Nanobody substitutions against a RelE/ParE family toxin

The target, a type II toxin-antitoxin system RelE/ParE family toxin from Verrucomicrobiota: MKSKPVVALPEVEADLRAAMAHYASWRPDGAEQLLAKYDETVGWIEWNPDAFPRKHGSIQRAILKQSYYLVYFRQETQRSVVLAVLDGRRDPQEIQGLLKARR

The starting nanobody (VHH): QVQLVESGGGLVQAGGSLRLSCAASGSLSNFRLGGWYRQAPGKERELVAAILSSGSTRYADSVKGRFTISRDNAKNTVYLQMNSLKPEDTAVYYCNFIERGNVLRLEPSPEYWGKGTPVTVSS

Folding the sequences together gives this model.
Amino acid sequence: MKSKPVVALPEVEADLRAAMAHYASWRPDGAEQLLAKYDETVGWIEWNPDAFPRKHGSIQRAILKQSYYLVYFRQETQRSVVLAVLDGRRDPQEIQGLLKARR
Amino acid sequence: QVQLVESGGGLVQAGGSLRLSCAASGSLSNFRLGGWYRQAPGKERELVAAILSSGSTRYADSVKGRFTISRDNAKNTVYLQMNSLKPEDTAVYYCNFIERGNVLRLEPSPEYWGKGTPVTVSS
Repeated sequence: MKSKPVVALPEVEADLRAAMAHYASWRPDGAEQLLAKYDETVGWIEWNPDAFPRKHGSIQRAILKQSYYLVYFRQETQRSVVLAVLDGRRDPQEIQGLLKARR
Repeated sequence: QVQLVESGGGLVQAGGSLRLSCAASGSLSNFRLGGWYRQAPGKERELVAAILSSGSTRYADSVKGRFTISRDNAKNTVYLQMNSLKPEDTAVYYCNFIERGNVLRLEPSPEYWGKGTPVTVSS
């Protein structure tokens, strides 16, 4: 196994900004903390994407450490593509529909 | 551009120890990940160990308990302490650094590889 670069769909920027805003609403450094959790998770996906469970067909899921936020990604031959960063407490059918639309 | 220089490889008897170093040259910024891989003759390159800028570490199952990865943040150097070495650890060891990118732009992070340092463990 070897590292694979990670990229993200354009929609993920809005996902991250929403998550950052959520964390900032209850602590001053919340946005920075959320980005650090995401950055760490991307690092582990780069290092070994096969370590993460499949949750929707071929779509894999990583949990942002000590948070309700989930990173959904799919693997391609040469890269991993982040599809969404979502609050895992959302309606499962809503999450499934969103992932299907972004797939 | 950043160049990575591995050192510390060589020949050692089984049961012995080696410490590998990977120093980045040039202008260094925050790296998201520093890691070690190895490739034995006739085999694919495999994961050995990685350390994130946060200090979090992960290891391949084959080296857990014997190898320890560490980082000197001031020197942007990553170390691999290899203890209780086995002939099966014989390989060329490569270090790898991945820069922290702009996560809001969501582009691939630049990645750098060393040229490799050979390690031979004799029985």

The site centered on a helical stretch of the target from L35 to W47, which offered the acidic D39, E40 and E46 and the aromatic Y38, W44 and W47. Beside it lay the strand residues V6, V7 and A8 and the helical E13 to M20. All three CDRs and part of the nanobody's framework met the target. Nothing here was measured: every structure and every effect on binding is a computed prediction.

Numbering runs sequentially along each chain, with no antibody scheme. Substitutions were always in the nanobody, and each mutant was made from, and compared with, the best design so far, the incumbent.

1. The first mutant combined A50F and T57Y in CDR2, and predicted binding was greatly reduced. A50 had rested against target W47, while T57 only grazed target W44. The mutant could not be placed reliably on the target, so its contacts are unknown. An aromatic ring may have been too much for the space alanine occupied, though either substitution could have been responsible.

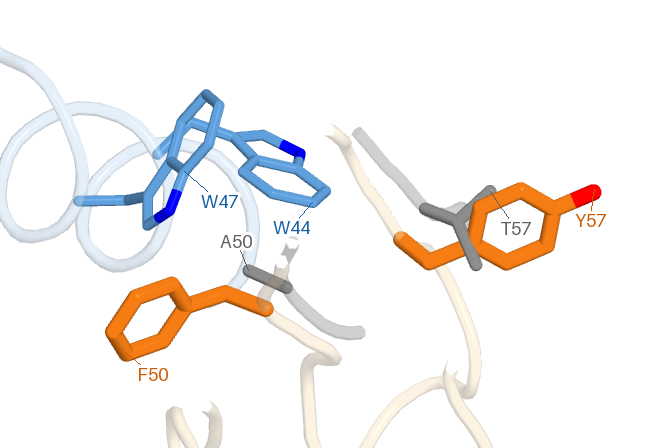
A50F and T57Y beside target W44 and W47, with old side chains in gray, new ones in orange and target residues in blue. Only one of the repeated predictions is pictured each time, with dashes for its possible hydrogen bonds; some don't hold up in repeat predictions, and the text doesn't count them.

2. A50S in CDR2, with L104M and L106P in CDR3, sharply reduced predicted binding. Serine kept the contact with target W47 and added a hydrogen bond to it. Methionine settled against target E13, L16, R17, M20 and L35, where leucine had made only glancing contact, and proline still touched target A8. These contacts did not explain the loss, although proline could have constrained the loop unfavorably.

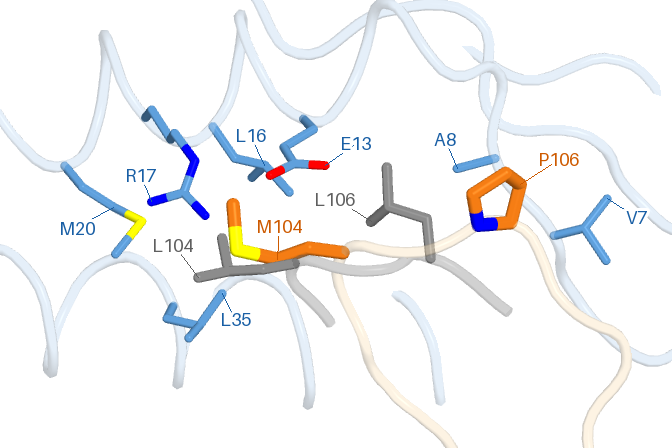
L104M and L106P with target V7, A8, E13, L16, R17, M20 and L35.

3. With N30D in CDR1 and R100K in CDR3, predicted binding was essentially unchanged. Neither residue at position 30 made lasting contact with the target. R100 had formed a salt bridge with target D39, which lysine hardly reached, and the nanobody's V103 lost its contact with target L35. That salt bridge therefore seemed dispensable in this setting. The incumbent stayed.

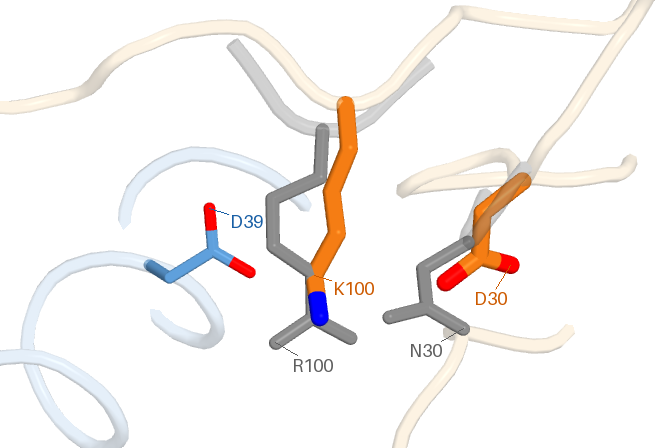
R100K and N30D, shown with target D39.

4. Next came A50V and L52T in CDR2 and V103I in CDR3, for which predicted binding was much reduced. The original residues had lain against the target: A50 on W47, L52 on E40, G43 and W44, and V103 on L35 and Y38. No trustworthy complex emerged to show their replacements. Every mutant altering position 50 had now fared badly, which suggested a preference for alanine, but each carried other substitutions too.

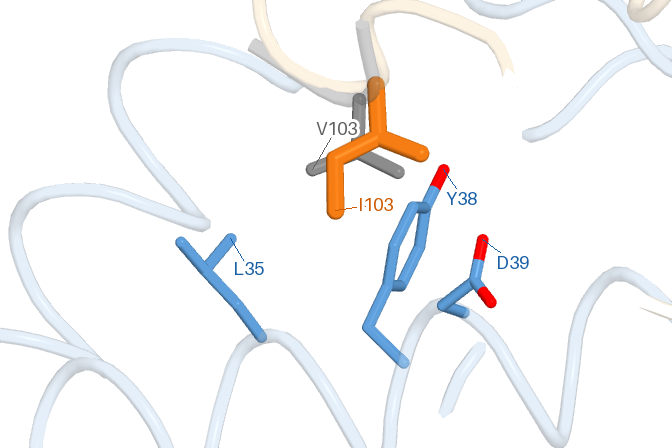
V103I beside target L35, Y38 and D39.

5. L106H and E111D, both in CDR3, left predicted binding about the same. Leucine had leaned on target A8, whereas histidine also reached V7 and Y38 and hydrogen bonded to the latter. The shorter aspartate gave up glutamate's hydrogen bond to target S3 and only brushed K2. A gain and a loss may have cancelled, and neither substitution was kept.

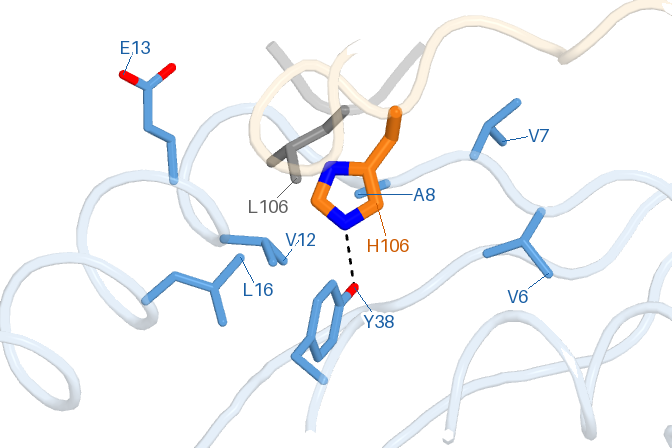
L106H among target V6, V7, A8, V12, E13, L16 and Y38.

6. L28I in CDR1 joined I98R and V103T in CDR3, and predicted binding improved. Position 28 stayed clear of the target. Position 98 exchanged contact with target E46 for contact with P5. Threonine, close to valine in shape, preserved the packing on target L35 and Y38 while adding contact and a hydrogen bond with D39. That hydroxyl was a plausible source of the gain, though it was not tested alone. All three substitutions entered the incumbent.

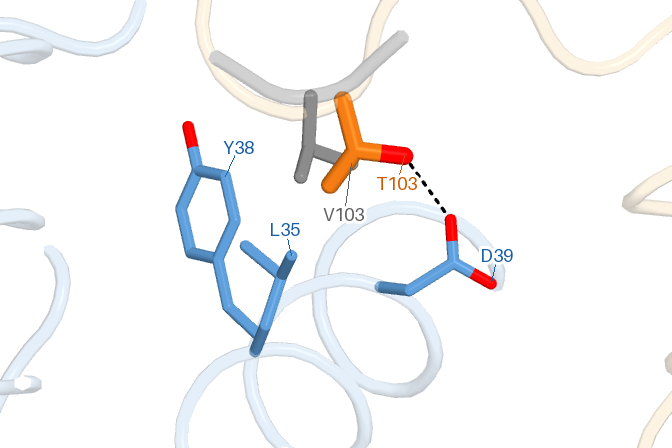
V103T with target L35, Y38 and D39.

7. For R32K in CDR1 with R98N and E107D in CDR3, predicted binding was steeply reduced. R32 had lain across target D39, V42 and G43 and formed salt bridges with both D39 and E46. Lysine, lacking arginine's broad charged head, kept only the E46 bridge. Asparagine moved from target P5 to a hydrogen bond with E46, and position 107 lost its faint touch on V7. Elsewhere, hydrogen bonds vanished from the nanobody's Y37 and E111 to target S3, and from its L106 backbone to target A8, suggesting a wider disturbance.

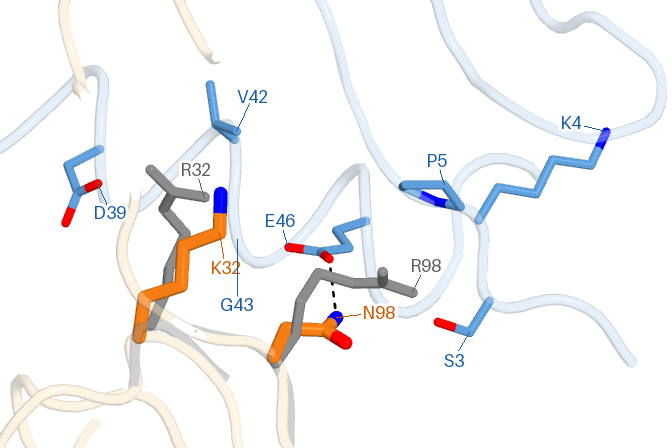
R32K and R98N with target S3, K4, P5, D39, V42, G43 and E46.

8. G34T in CDR1 and S109T in CDR3 improved predicted binding. Neither position held a steady contact with the target before or after, so the contacts offered no explanation. Threonine's branched side chain restricts the backbone, especially compared with glycine, and may have helped the nanobody hold its shape. Both substitutions were carried forward.

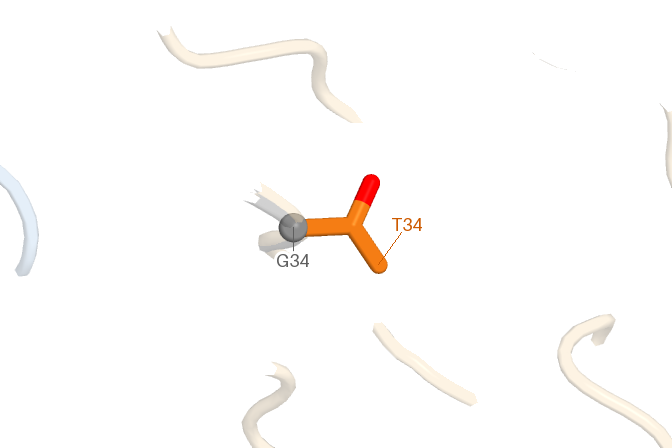
G34T, with no target residue near enough to be drawn.

9. R32F in CDR1, S56K in CDR2 and E107D in CDR3 gave greatly reduced predicted binding. Phenylalanine still covered target D39 and G43, but lost V42 and both salt bridges. Lysine replaced serine's hydrogen bond to target E40 with a salt bridge and left W44. Position 107 remained marginal, and the nanobody's R98 gained a bridge to target E46. Losing R32 seemed the likeliest cause, although this mutant also shared E107D with mutant 7.

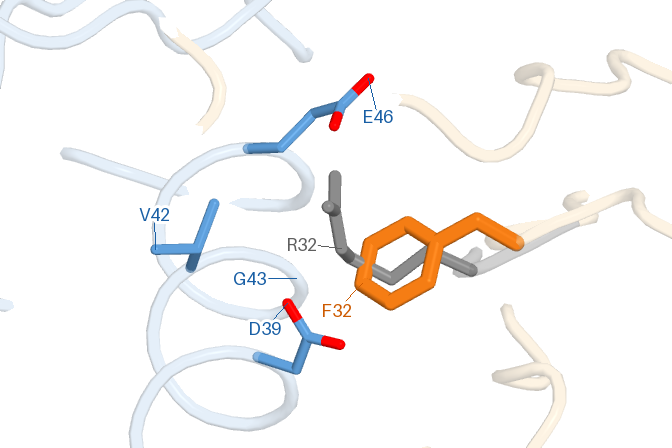
R32F against target D39, V42, G43 and E46.

10. With L33I in CDR1 and L104I and R105I in CDR3, predicted binding was reduced. Position 33 kept target W47 but traded E46 for W44, and position 104 added target E13 to its contacts with L16 and L35. The clearest loss was R105's salt bridge to target E13, which an uncharged isoleucine could not replace. The nanobody's R98 again bridged to target E46, evidently without making up the difference.

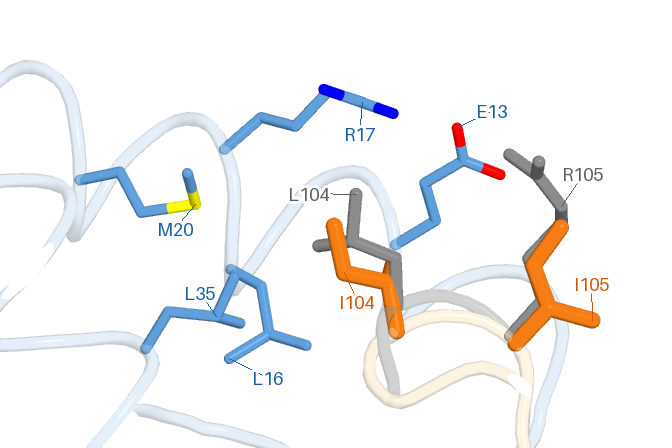
L104I and R105I near target E13, L16, R17, M20 and L35.

11. S53P and S54R in CDR2, together with R105E in CDR3, reduced predicted binding. The serines had only skimmed target D39 and E40; proline made no stable contact, and arginine just brushed A36. Reversing the charge at 105 removed the bridge to target E13. Glutamate made a backbone hydrogen bond with target A8 but sat near the like-charged E46, where repulsion was plausible. The nanobody's T103 also lost target D39, and its L104 shifted from target L16 to E13.

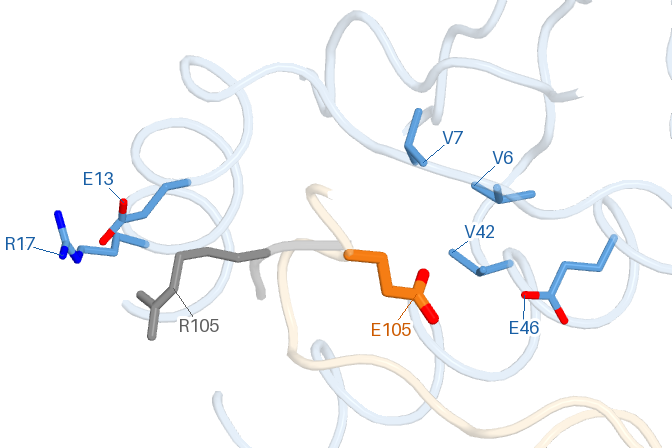
R105E with target V6, V7, E13, R17, V42 and E46.

12. N30D and T34I in CDR1, with P108V in CDR3, improved predicted binding. Positions 30 and 34 stayed off the target, and valine touched target V7 less than proline had. The nanobody's R98 gained a salt bridge with target E46, but so it had in mutants 9 and 10, so that bridge alone was an incomplete explanation. An effect on the nanobody's own conformation was possible. This mutant became the incumbent.

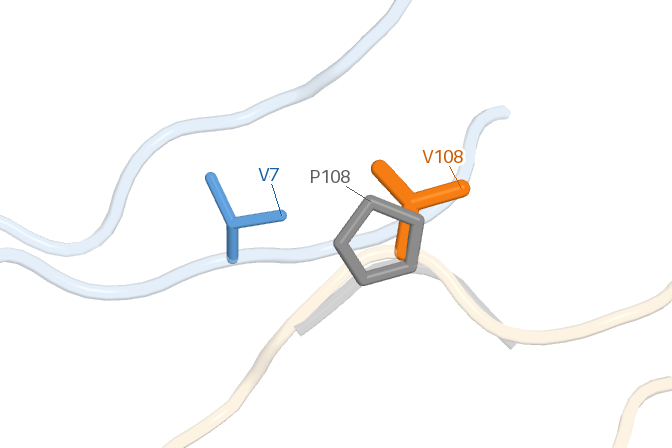
P108V beside target V7.

13. Under S56V in CDR2 and T103L and L104V in CDR3, predicted binding was reduced. Two hydroxyls disappeared, along with their hydrogen bonds to the target: S56 to E40 and T103 to D39. Valine at 56 kept target W44, but leucine at 103 lost L35 and Y38, and valine at 104 traded L35 for E13. Small polar residues appeared to suit these acidic neighbors better than purely hydrophobic ones.

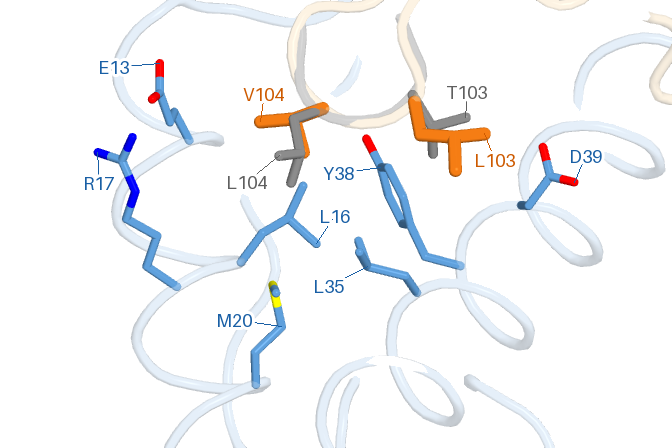
T103L and L104V with target E13, L16, R17, M20, L35, Y38 and D39.

14. Three CDR3 substitutions, T103R, R105L and E107L, reduced predicted binding. Arginine at 103 reached a salt bridge with target E32 and still touched L35 and D39, but gave up Y38 and the hydrogen bond to D39. Leucine at 105 lay against target E13 without pairing with its charge, and position 107 remained peripheral. The new salt bridge apparently did not repay the losses.

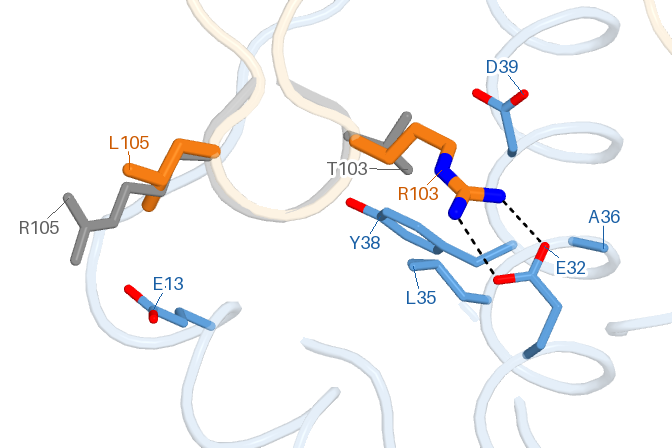
T103R and R105L with target E13, E32, L35, A36, Y38 and D39.

15. When L52F in CDR2 was combined with T103D and E107S in CDR3, predicted binding was heavily reduced. Phenylalanine kept target E40 and W44 but exchanged G43 for D39, and the nanobody's R32 lost its packing on target D39, V42 and G43, perhaps crowded by the ring. Aspartate at 103 retained only a trace of contact with target L35, consistent with repulsion from D39. Position 107 again scarcely touched the target.

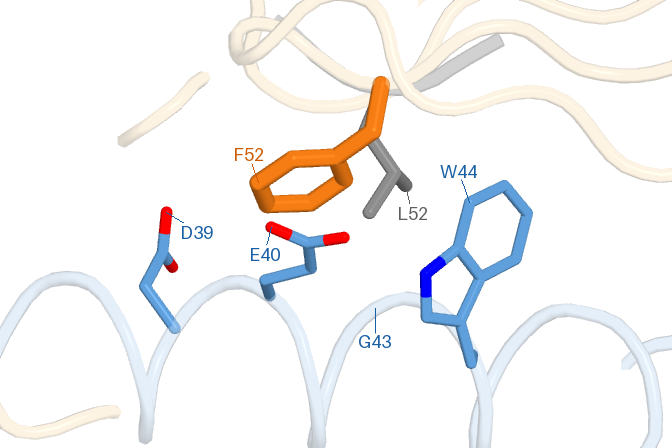
L52F with target D39, E40, G43 and W44.

16. S56G and T57N in CDR2, plus L106M in CDR3, reduced predicted binding. Methionine reproduced leucine's contacts with target V6, V7, A8, Y38 and V42, including the backbone hydrogen bond to A8. Position 57 still only grazed target W44. Glycine lost serine's hydrogen bond to target E40 and most of its contact with W44, making S56G the leading suspect.

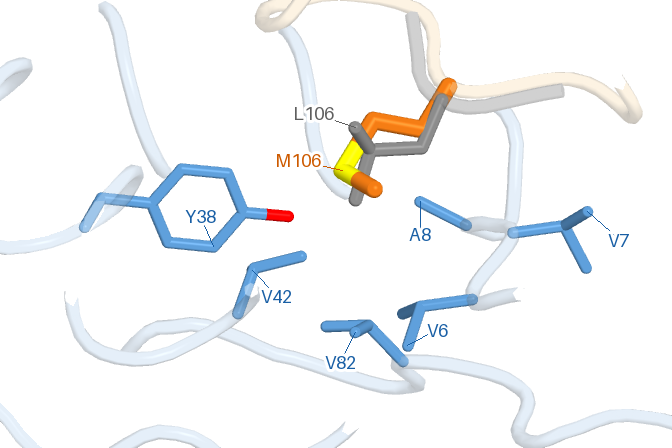
L106M among target V6, V7, A8, Y38, V42 and V82.

The best design overall was mutant 12, which differed from the start by L28I, N30D, G34I, I98R, V103T, P108V and S109T. Its predicted binding was greatly improved over the start, and its interface was modelled with confidence.

Its sequence: QVQLVESGGGLVQAGGSLRLSCAASGSISDFRLIGWYRQAPGKERELVAAILSSGSTRYADSVKGRFTISRDNAKNTVYLQMNSLKPEDTAVYYCNFRERGNTLRLEVTPEYWGKGTPVTVSS

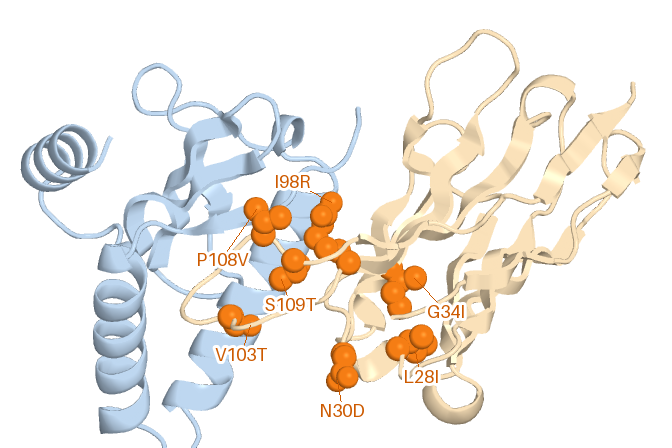
The final complex, with the target in pale blue, the nanobody in pale orange and side chains that differ from the start as orange spheres.

Since substitutions always came in groups, the preferences at single positions remain inferences. The predictions favored a nanobody that answered the target's acids with arginines: R32 at target D39, R98 at E46 and R105 at E13, while the bridge from R100 seemed less important. They also favored small hydroxyl residues, with S56 bonding to target E40, and T103 bonding to target D39 while packing on L35 and Y38.

Around those polar contacts, the favored design set its L33, L47, A50, L52 and R58 against the surface formed by target W44 and W47. Its L104 covered target L16 and L35, and its L106 lay along the target strand at V6 to A8. Branched residues at nanobody positions 34 and 109 accompanied predicted gains without steady target contact. The predictions argued against replacing the nanobody's A50 or R32, placing an aromatic ring at 52, removing the hydroxyl at 56 or 103, and putting an acid at 103 or 105.